# Mutating an antibody Fv against a bacterial peptidase

Target, a bacterial peptidase (residues carry no prefix): MIASFKHKGLRAFYETGNAKGVRPDLSRRIAIILSILDEADSLDDLNRPSFRLHELSGARKGTWAMSVNGPWRITFTHENGKFSVLDLEQYH

Starting Fv (heavy chain H:, light chain L:, each numbered sequentially): VH: EVQLVESGGGLVQPGRSLRLSCTASGFSLDNKYIDWVRQAPGKGLEWVAEIVWNDEGVHTEYAESVKGRFTISRDDSKSIVYLQMNSLRTEDTALYYCTRDVQIRLGKTFVFVIGVWGKGTTVTVSS VL: DIQMTQSPSSVSASVGDRVTITCRASQSIILFFNWYQQKPGKAPKLLIYKADRLQSGVPSRFSGSGSGTDFTLTISSLQPEDFASYFCQQGDQVPITFGGGTKVEME

Predicted structure:
Amino acid sequence: MIASFKHKGLRAFYETGNAKGVRPDLSRRIAIILSILDEADSLDDLNRPSFRLHELSGARKGTWAMSVNGPWRITFTHENGKFSVLDLEQYH
Amino acid sequence: EVQLVESGGGLVQPGRSLRLSCTASGFSLDNKYIDWVRQAPGKGLEWVAEIVWNDEGVHTEYAESVKGRFTISRDDSKSIVYLQMNSLRTEDTALYYCTRDVQIRLGKTFVFVIGVWGKGTTVTVSS
Amino acid sequence: DIQMTQSPSSVSASVGDRVTITCRASQSIILFFNWYQQKPGKAPKLLIYKADRLQSGVPSRFSGSGSGTDFTLTISSLQPEDFASYFCQQGDQVPITFGGGTKVEME
């Protein structure tokens, strides 16, 4: 279940379907990911090789990342089946 | 009314070029997936290329069978999409449709469908 | 790439018959699985989206089912206007791919 967003474009896309605030090369993949996150109960529901789900390290410990396409990822925090602070960022 | 009208088809010899046009009316092309889909005589549908753009960028994709030979692009007027077809082969003979995605909302989920089709323009590649 | 294998390639049927068309994907389809109808000389028309959702204006005799890799289109009682070709389509990933089509023709 998605509880909150950091990224305004992702929030608009999730709430209204308006993809103008996200890169056009990512919008289909983001739609699939948002649908899965909305229905997921745990991190285990995100276990697909293409997502490359992993926890970030250091100062970002407690934040999870899953691949969208190329260097792009969605990050979030997770507690009790709720996915929060969703952000879209470029992985370096 | 939402409409896509294709033009520019014709009879050409192998190795030659054609440029197809897709004129959109009744909607803005901004943030819309515009695709070319072809249908050889008596055959099924084959996706060819797509273009989408917005303030965040532009994206194009091509079927492997046409990659390097075909280029999808748009007019600066933002009402016309082109398919430049170079090095044409007999297997490129088809009716070429221009299409637009339609977004359907299902609660918190949405899907893209091919919801707008033109009538197509015929390309015949023959000696 | 996701290959879409559609069967049968054709079916001869009479008005009132129940017609079933199947589509098998080489990989799971999560979200964007659709069915289209194409009448001779016309562009395809959307019938069903997200596997089982009926598009507005499509008669209730059309239904879709399935998930993952196996999908079915059913026409419960064939009408004269249903003699056409039918195509499945996936849009989960590029390249967008279609089934080979099923021609439903009058017996």

All structures and binding effects below were predicted by a model, so experiments might show something different.

## 1. H:N54I+L:I30V

H:N54 hydrogen-bonded to the backbone of target V22 and rested on P24, while L:I30 lay against I32, I36 and R48. Computed binding went down, and the starting design remained the incumbent. H:I54 touched P24 and D25 but had no amide to bond with V22, and the shorter L:V30 no longer reached R48. Either loss may have mattered, as may that of the salt bridge from H:D30 to K20.

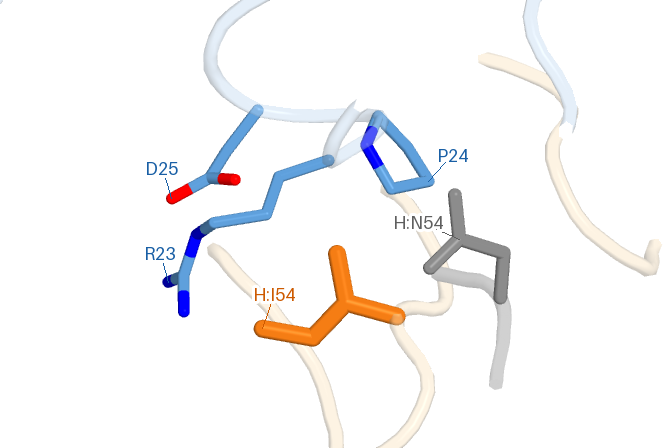
H:N54I near R23, P24 and D25, with the old binder laid onto the new pose, the old side chain gray, the new one orange and target residues blue. Here and below, any dashes link polar atoms that lie close in one sampled model; some don't hold up in repeat predictions, and the text doesn't count them.

## 2. H:R105H+L:L31I

H:R105 donated a hydrogen bond to the E15 backbone, and L:L31 sat on the helix bearing A31, I32 and S35. Predicted binding was reduced. H:H105 only grazed T16 and G17, and L:I31 kept just S35. The shorter reach of histidine and the thinner helix contact probably outweighed a new salt bridge from L:K50 to E39.

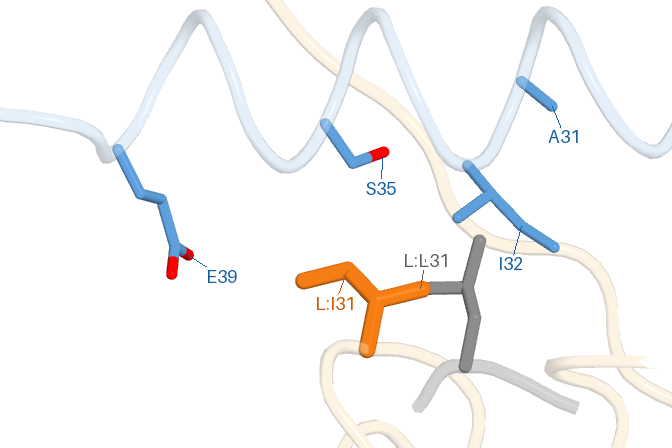
L:L31I beside target A31, I32, S35 and E39.

## 3. H:Y33L+H:Q103E+L:L31W

H:Y33 hydrogen-bonded to S27 and the P24 backbone while leaning on R28. H:Q103 bonded to the G17 backbone, and L:L31 covered A31, I32 and S35. The mutant was predicted to be very harmful. H:L33 and H:E103 lost those bonds and hardly reached the target, which L:W31 apparently could not offset by bonding to S35 and touching E39.

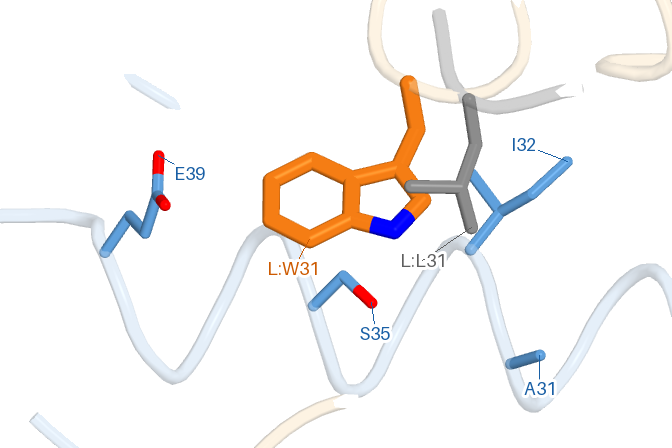
L:L31W with target A31, I32, S35 and E39.

## 4. H:G57D+H:F110Y

H:G57 only brushed P24, and H:F110 rested on G17. Computed binding went up, making this mutant the incumbent. H:D57 formed a salt bridge with R23 and packed against P24. H:Y110 lay over T16 and G17 and hydrogen-bonded to their backbone. Both mutations added polar groups where the target offered partners, so either could explain the gain.

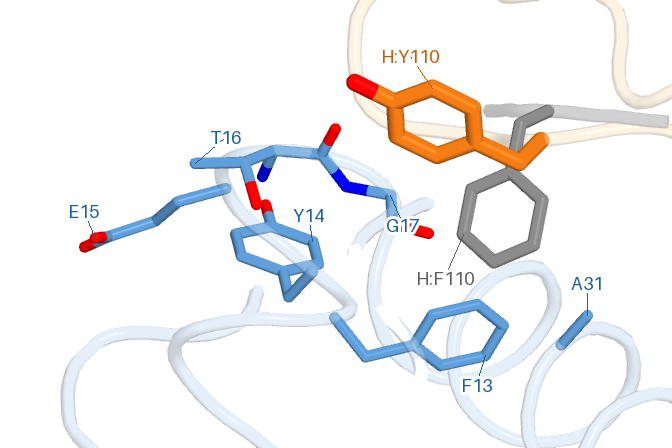
H:F110Y among target residues F13 to G17 and A31.

## 5. H:V52Y+H:F112I+L:S28T+L:D92G

H:V52 contacted P24, and H:F112 lay against F13, S27 and R28. L:S28 grazed R48, while L:D92 touched I32. Predicted binding was sharply reduced. The complex could not be modelled with confidence, so there were no new contacts to interpret. Crowding at P24 and removal of the H:F112 ring were possible causes only.

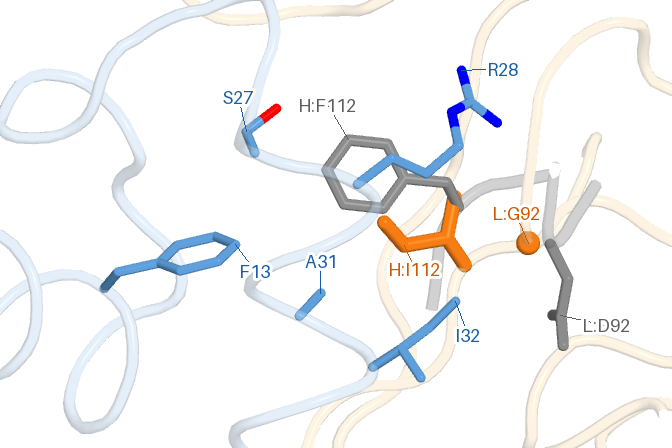
H:F112I+L:D92G with target F13, S27, R28, A31 and I32.

## 6. H:E50R+L:S28T

H:E50 formed a salt bridge with R28, and L:S28 made glancing contact with R48. The pair was predicted to be harmless but no improvement, so the incumbent stayed. H:R50 had no stable target contact, and L:T28 behaved much like the serine. H:D101 picked up a salt bridge to R28, which may explain why the charge reversal was tolerated.

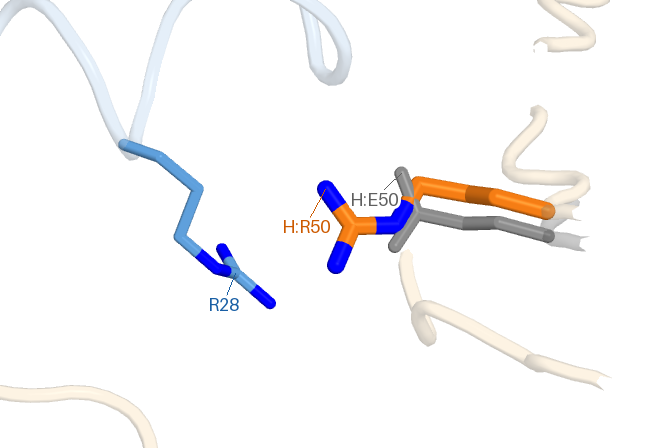
H:E50R and target R28.

## 7. H:N54R+H:R105K+L:S28M+L:I30F

In the incumbent, H:N54 rested on P24, H:R105 skimmed E15, L:S28 skimmed R48, and L:I30 contacted I32, I36 and R48. Computed binding fell. H:R54 bonded to the backbone of A19, K20 and V22, H:K105 and L:F30 kept the old partners, and L:M28 lost contact. H:D57 also lost its salt bridge to R23, a possible cost, though the contacts did not clearly explain the decline.

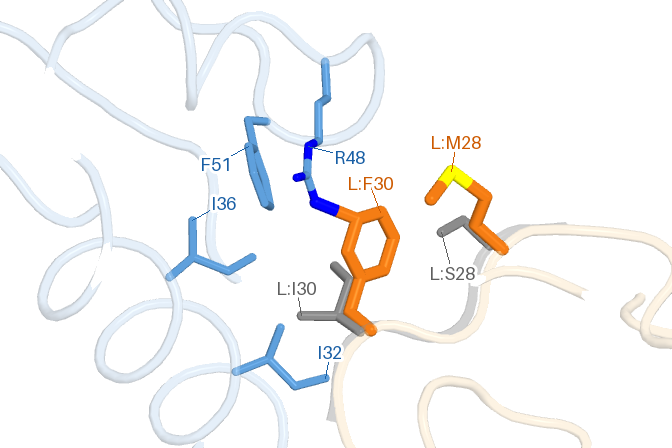
L:I30F+L:S28M near target I32, I36, R48 and F51.

## 8. H:Y33L+H:N54Q+H:Y110E+L:L31I

H:Y33 hydrogen-bonded to P24 and S27, as H:Y110 did to T16 and G17. H:N54 touched P24, and L:L31 spanned A31, I32 and S35. These mutations were predicted to be harmful together. H:L33 now touched D25, H:Q54 touched R23, H:E110 lay on F13 and G17, and L:I31 kept only I32. Losing the tyrosines' rings and hydrogen bonds was a plausible cause.

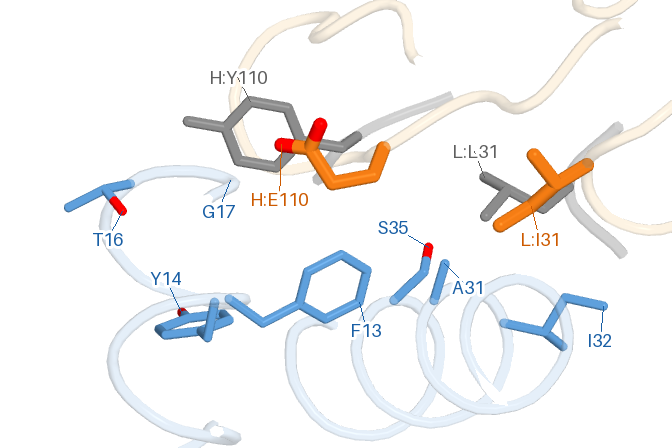
H:Y110E+L:L31I with target F13, T16, G17, A31, I32 and S35.

## 9. H:K108N+L:L31A

H:K108 lay against Y14, and L:L31 against A31, I32 and S35. Predicted binding was reduced, and neither mutation was kept. H:N108 gained hydrogen bonds to Y14 and D38, whereas L:A31 reached only I32. In this background, the lost helix packing may have cost more than the new bonds supplied.

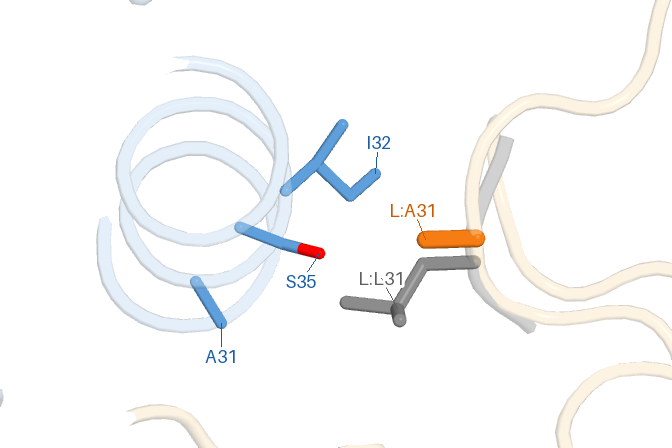
L:L31A beside target A31, I32 and S35.

## 10. H:N31L+H:L106I+H:K108N+H:V111I

H:N31 brushed K20 and P24, H:K108 rested on Y14, and neither H:L106 nor H:V111 consistently met the target. Predicted binding improved, and the mutant became the incumbent. H:L31 settled onto A19 and K20. H:N108 kept Y14 and hydrogen-bonded to D38 through both side chain and backbone. H:I106 grazed D38 and E39, and H:I111 grazed S35. The added packing and D38 bonds probably outweighed losses such as the R23 salt bridge, but no mutation could be credited alone.

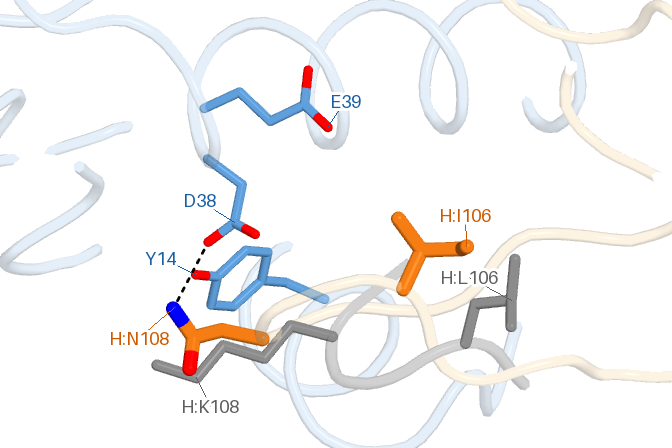
H:K108N+H:L106I near target Y14, D38 and E39.

## 11. H:H59V+L:L31W+L:V94W

H:H59 covered P24 and D25, L:L31 touched I32 and S35, and L:V94 just reached R28. Computed binding dropped steeply. H:V59 lost P24, L:W31 lay on I36, R48 and F51, and L:W94 met R29. The neighbouring L:I30 lost I32 and I36, suggesting that the bulky L:W31 displaced existing packing while the hold on P24 loosened.

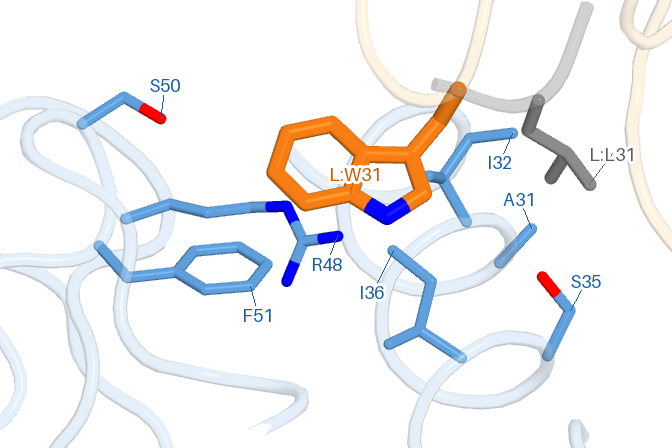
L:L31W among target I32, S35, I36, R48 and F51.

## 12. H:L31Y+H:Y33F+L:G91D

H:L31 sat on A19 and K20. H:Y33 hydrogen-bonded to S27 and the R28 backbone, and the backbone of L:G91 also bonded to R28. Predicted binding was essentially unchanged, leaving the incumbent in place. H:Y31 kept only K20, and H:F33 packed against S27 and R28 without the hydroxyl's bonds. L:D91 added a salt bridge to R28, which may have balanced those losses.

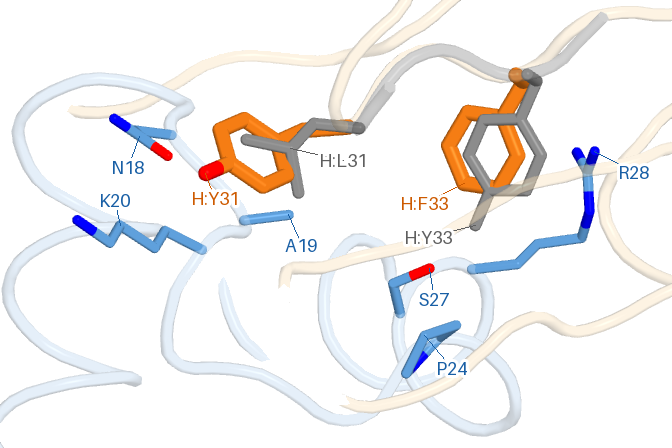
H:L31Y+H:Y33F with target A19, K20, P24, S27 and R28.

## 13. H:V52Y+H:D57V+H:T109V+L:L31R

H:V52 and H:D57 both touched P24. H:T109 bonded to the Y14 backbone and contacted Y14 and S35, while L:L31 lay on I32 and S35. The combination was predicted to be strongly harmful. H:Y52 and H:V57 still met P24, H:V109 added L34 and D38, and L:R31 bonded to S35 and paired with E39. However, valine lacked the hydroxyl to bond with Y14, H:N54 lost its V22 bond, and L:I30 left I32. Unsatisfied backbone groups may have contributed, though the contacts did not fully explain so large a drop.

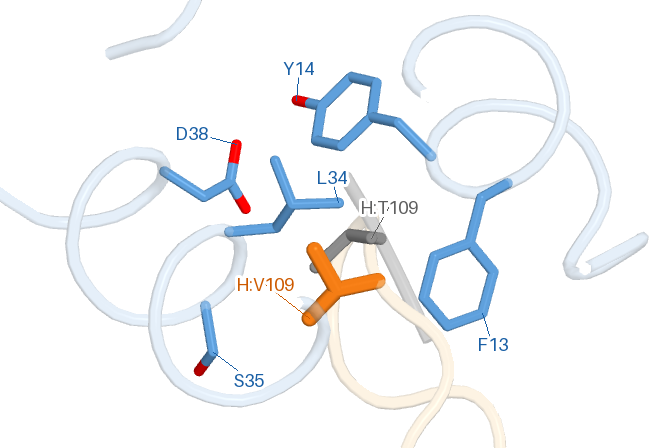
H:T109V among target F13, Y14, L34, S35 and D38.

## 14. H:Q103Y+L:I96W

H:Q103 rested on G17, and L:I96 lightly touched R28. Computed binding went down. H:Y103 still lay on G17, L:W96 packed against R28, and no other contacts changed. Nothing in these contacts accounted for the decline.

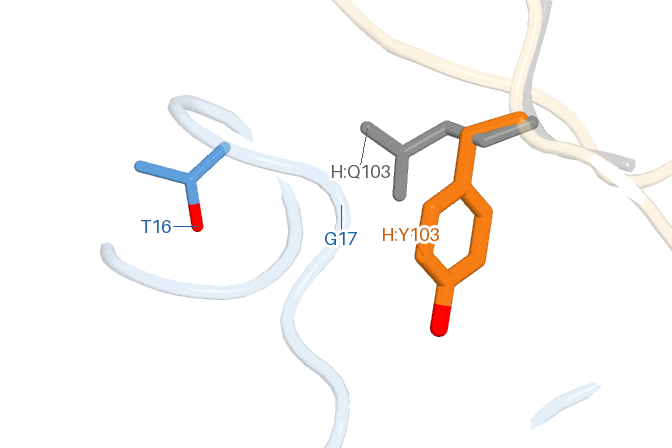
H:Q103Y beside target T16 and G17.

## 15. H:W53F+H:N54V+H:Y110L+L:I30W

H:W53 grazed P24, which H:N54 contacted while bonding to V22. H:Y110 covered E15 to G17, and L:I30 touched I32, I36, R48 and F51. Predicted binding was greatly reduced. The pose shifted: H:F53 lost contact, H:V54 lost the V22 bond, H:L110 touched only F13, and L:W30 lay on I36 and E39. Disturbing several separate patches at once probably unseated the Fv.

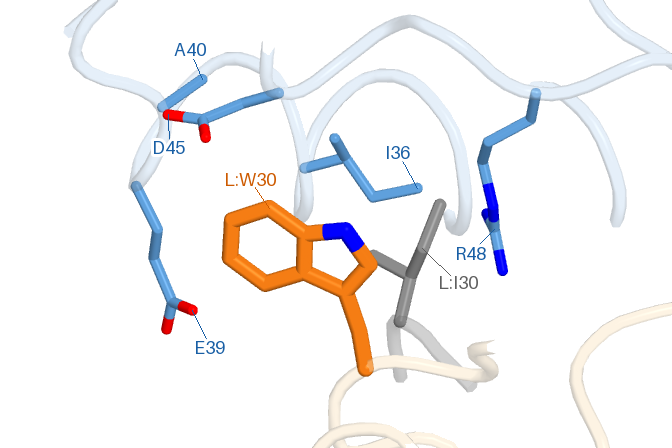
L:I30W near target I36, E39, A40, D45 and R48, with the old binder laid onto the new pose.

## 16. H:V113P+L:L31A+L:F33L

L:L31 touched I32 and S35, while H:V113 and L:F33 made no lasting contact with the target. The mutant was predicted to be helpful and became the incumbent. None of the new residues steadily touched the target, but L:F32 gained S35 and I36, and H:Y33 packed against S27, while L:I30 and L:D92 left I32. The benefit was probably indirect, perhaps from proline restraining CDR-H3 or from CDR-L1 settling differently. The contrast with mutant 9 suggested that the outcome with L:L31A depended on the accompanying mutations.

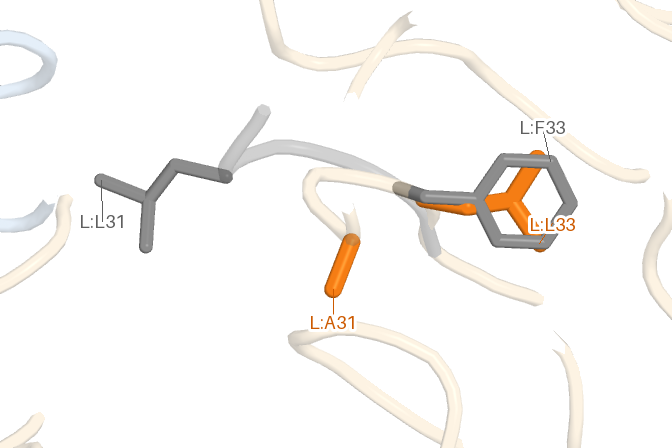
L:L31A+L:F33L, with the old binder laid onto the new pose and no target residue close enough to draw.

## 17. H:H59V+H:I111S

H:H59 lay against P24 and D25, and H:I111 brushed S35. Computed binding fell sharply, and the incumbent stood. H:V59 kept only D25, and H:S111 lost contact. Elsewhere, H:L31 left A19 and H:Q103 lost a bond to the T16 backbone. As in mutant 11, a large drop accompanied H:H59V, pointing to the histidine's contact with P24, although this mutation was never tested alone.

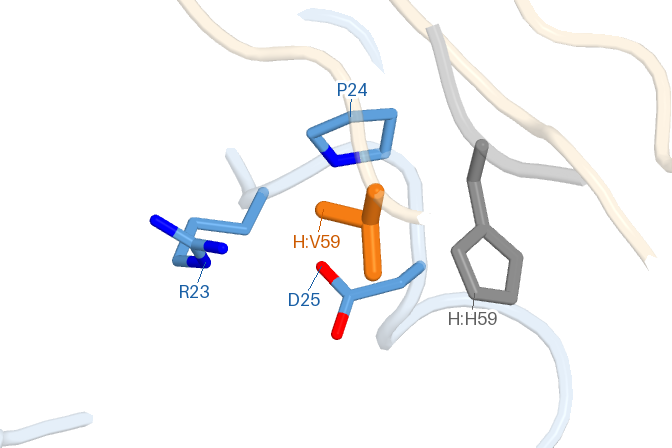
H:H59V beside target R23, P24 and D25.

## The best design

Mutant 16 was the best overall, with predicted binding much improved over the start and a confidently modelled interface. It carried H:G57D+H:F110Y, H:N31L+H:L106I+H:K108N+H:V111I and H:V113P+L:L31A+L:F33L.

Final Fv: VH: EVQLVESGGGLVQPGRSLRLSCTASGFSLDLKYIDWVRQAPGKGLEWVAEIVWNDEDVHTEYAESVKGRFTISRDDSKSIVYLQMNSLRTEDTALYYCTRDVQIRIGNTYIFPIGVWGKGTTVTVSS VL: DIQMTQSPSSVSASVGDRVTITCRASQSIIAFLNWYQQKPGKAPKLLIYKADRLQSGVPSRFSGSGSGTDFTLTISSLQPEDFASYFCQQGDQVPITFGGGTKVEME

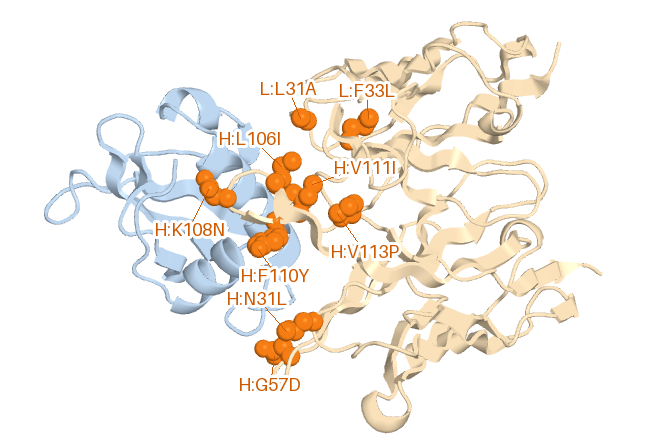
The whole final complex, with the target pale blue, the binder pale orange and side chains that differ from the start as orange spheres.

## What this target wanted from a binder

Mutations always came in groups, so preferences at single positions remained inferences. Along target F13 to G17 and the nearby D38, the predictions favored a CDR-H3 mixing rings with neutral hydrogen-bonding groups. H:Y110 and H:F112 supplied the packing, while H:Q103, H:N108 and H:T109 bonded to T16, D38 and Y14, respectively.

Around P24, they favored a compact H:V52, an amide at H:N54 for the V22 backbone, and H:D57 and H:H59 against the proline. The aliphatic H:L31 suited A19 and K20, and an aromatic ring at H:Y33 suited S27 and R28. On the light chain, the hydrophobic L:I30 and L:F32 covered the helix around I32 and I36, with a small L:A31 between them. Charge pairs completed the interface: H:D55 with K20, L:K50 with E39, L:D92 with R48, and the apparently replaceable H:E50 with R28.

The predictions disfavored mutants with tryptophan or arginine at L:31, larger rings at L:30 or H:52, valine at H:59, a replacement for H:N54, or no ring at H:33 or H:110. New contacts from bigger side chains seldom came with better computed binding.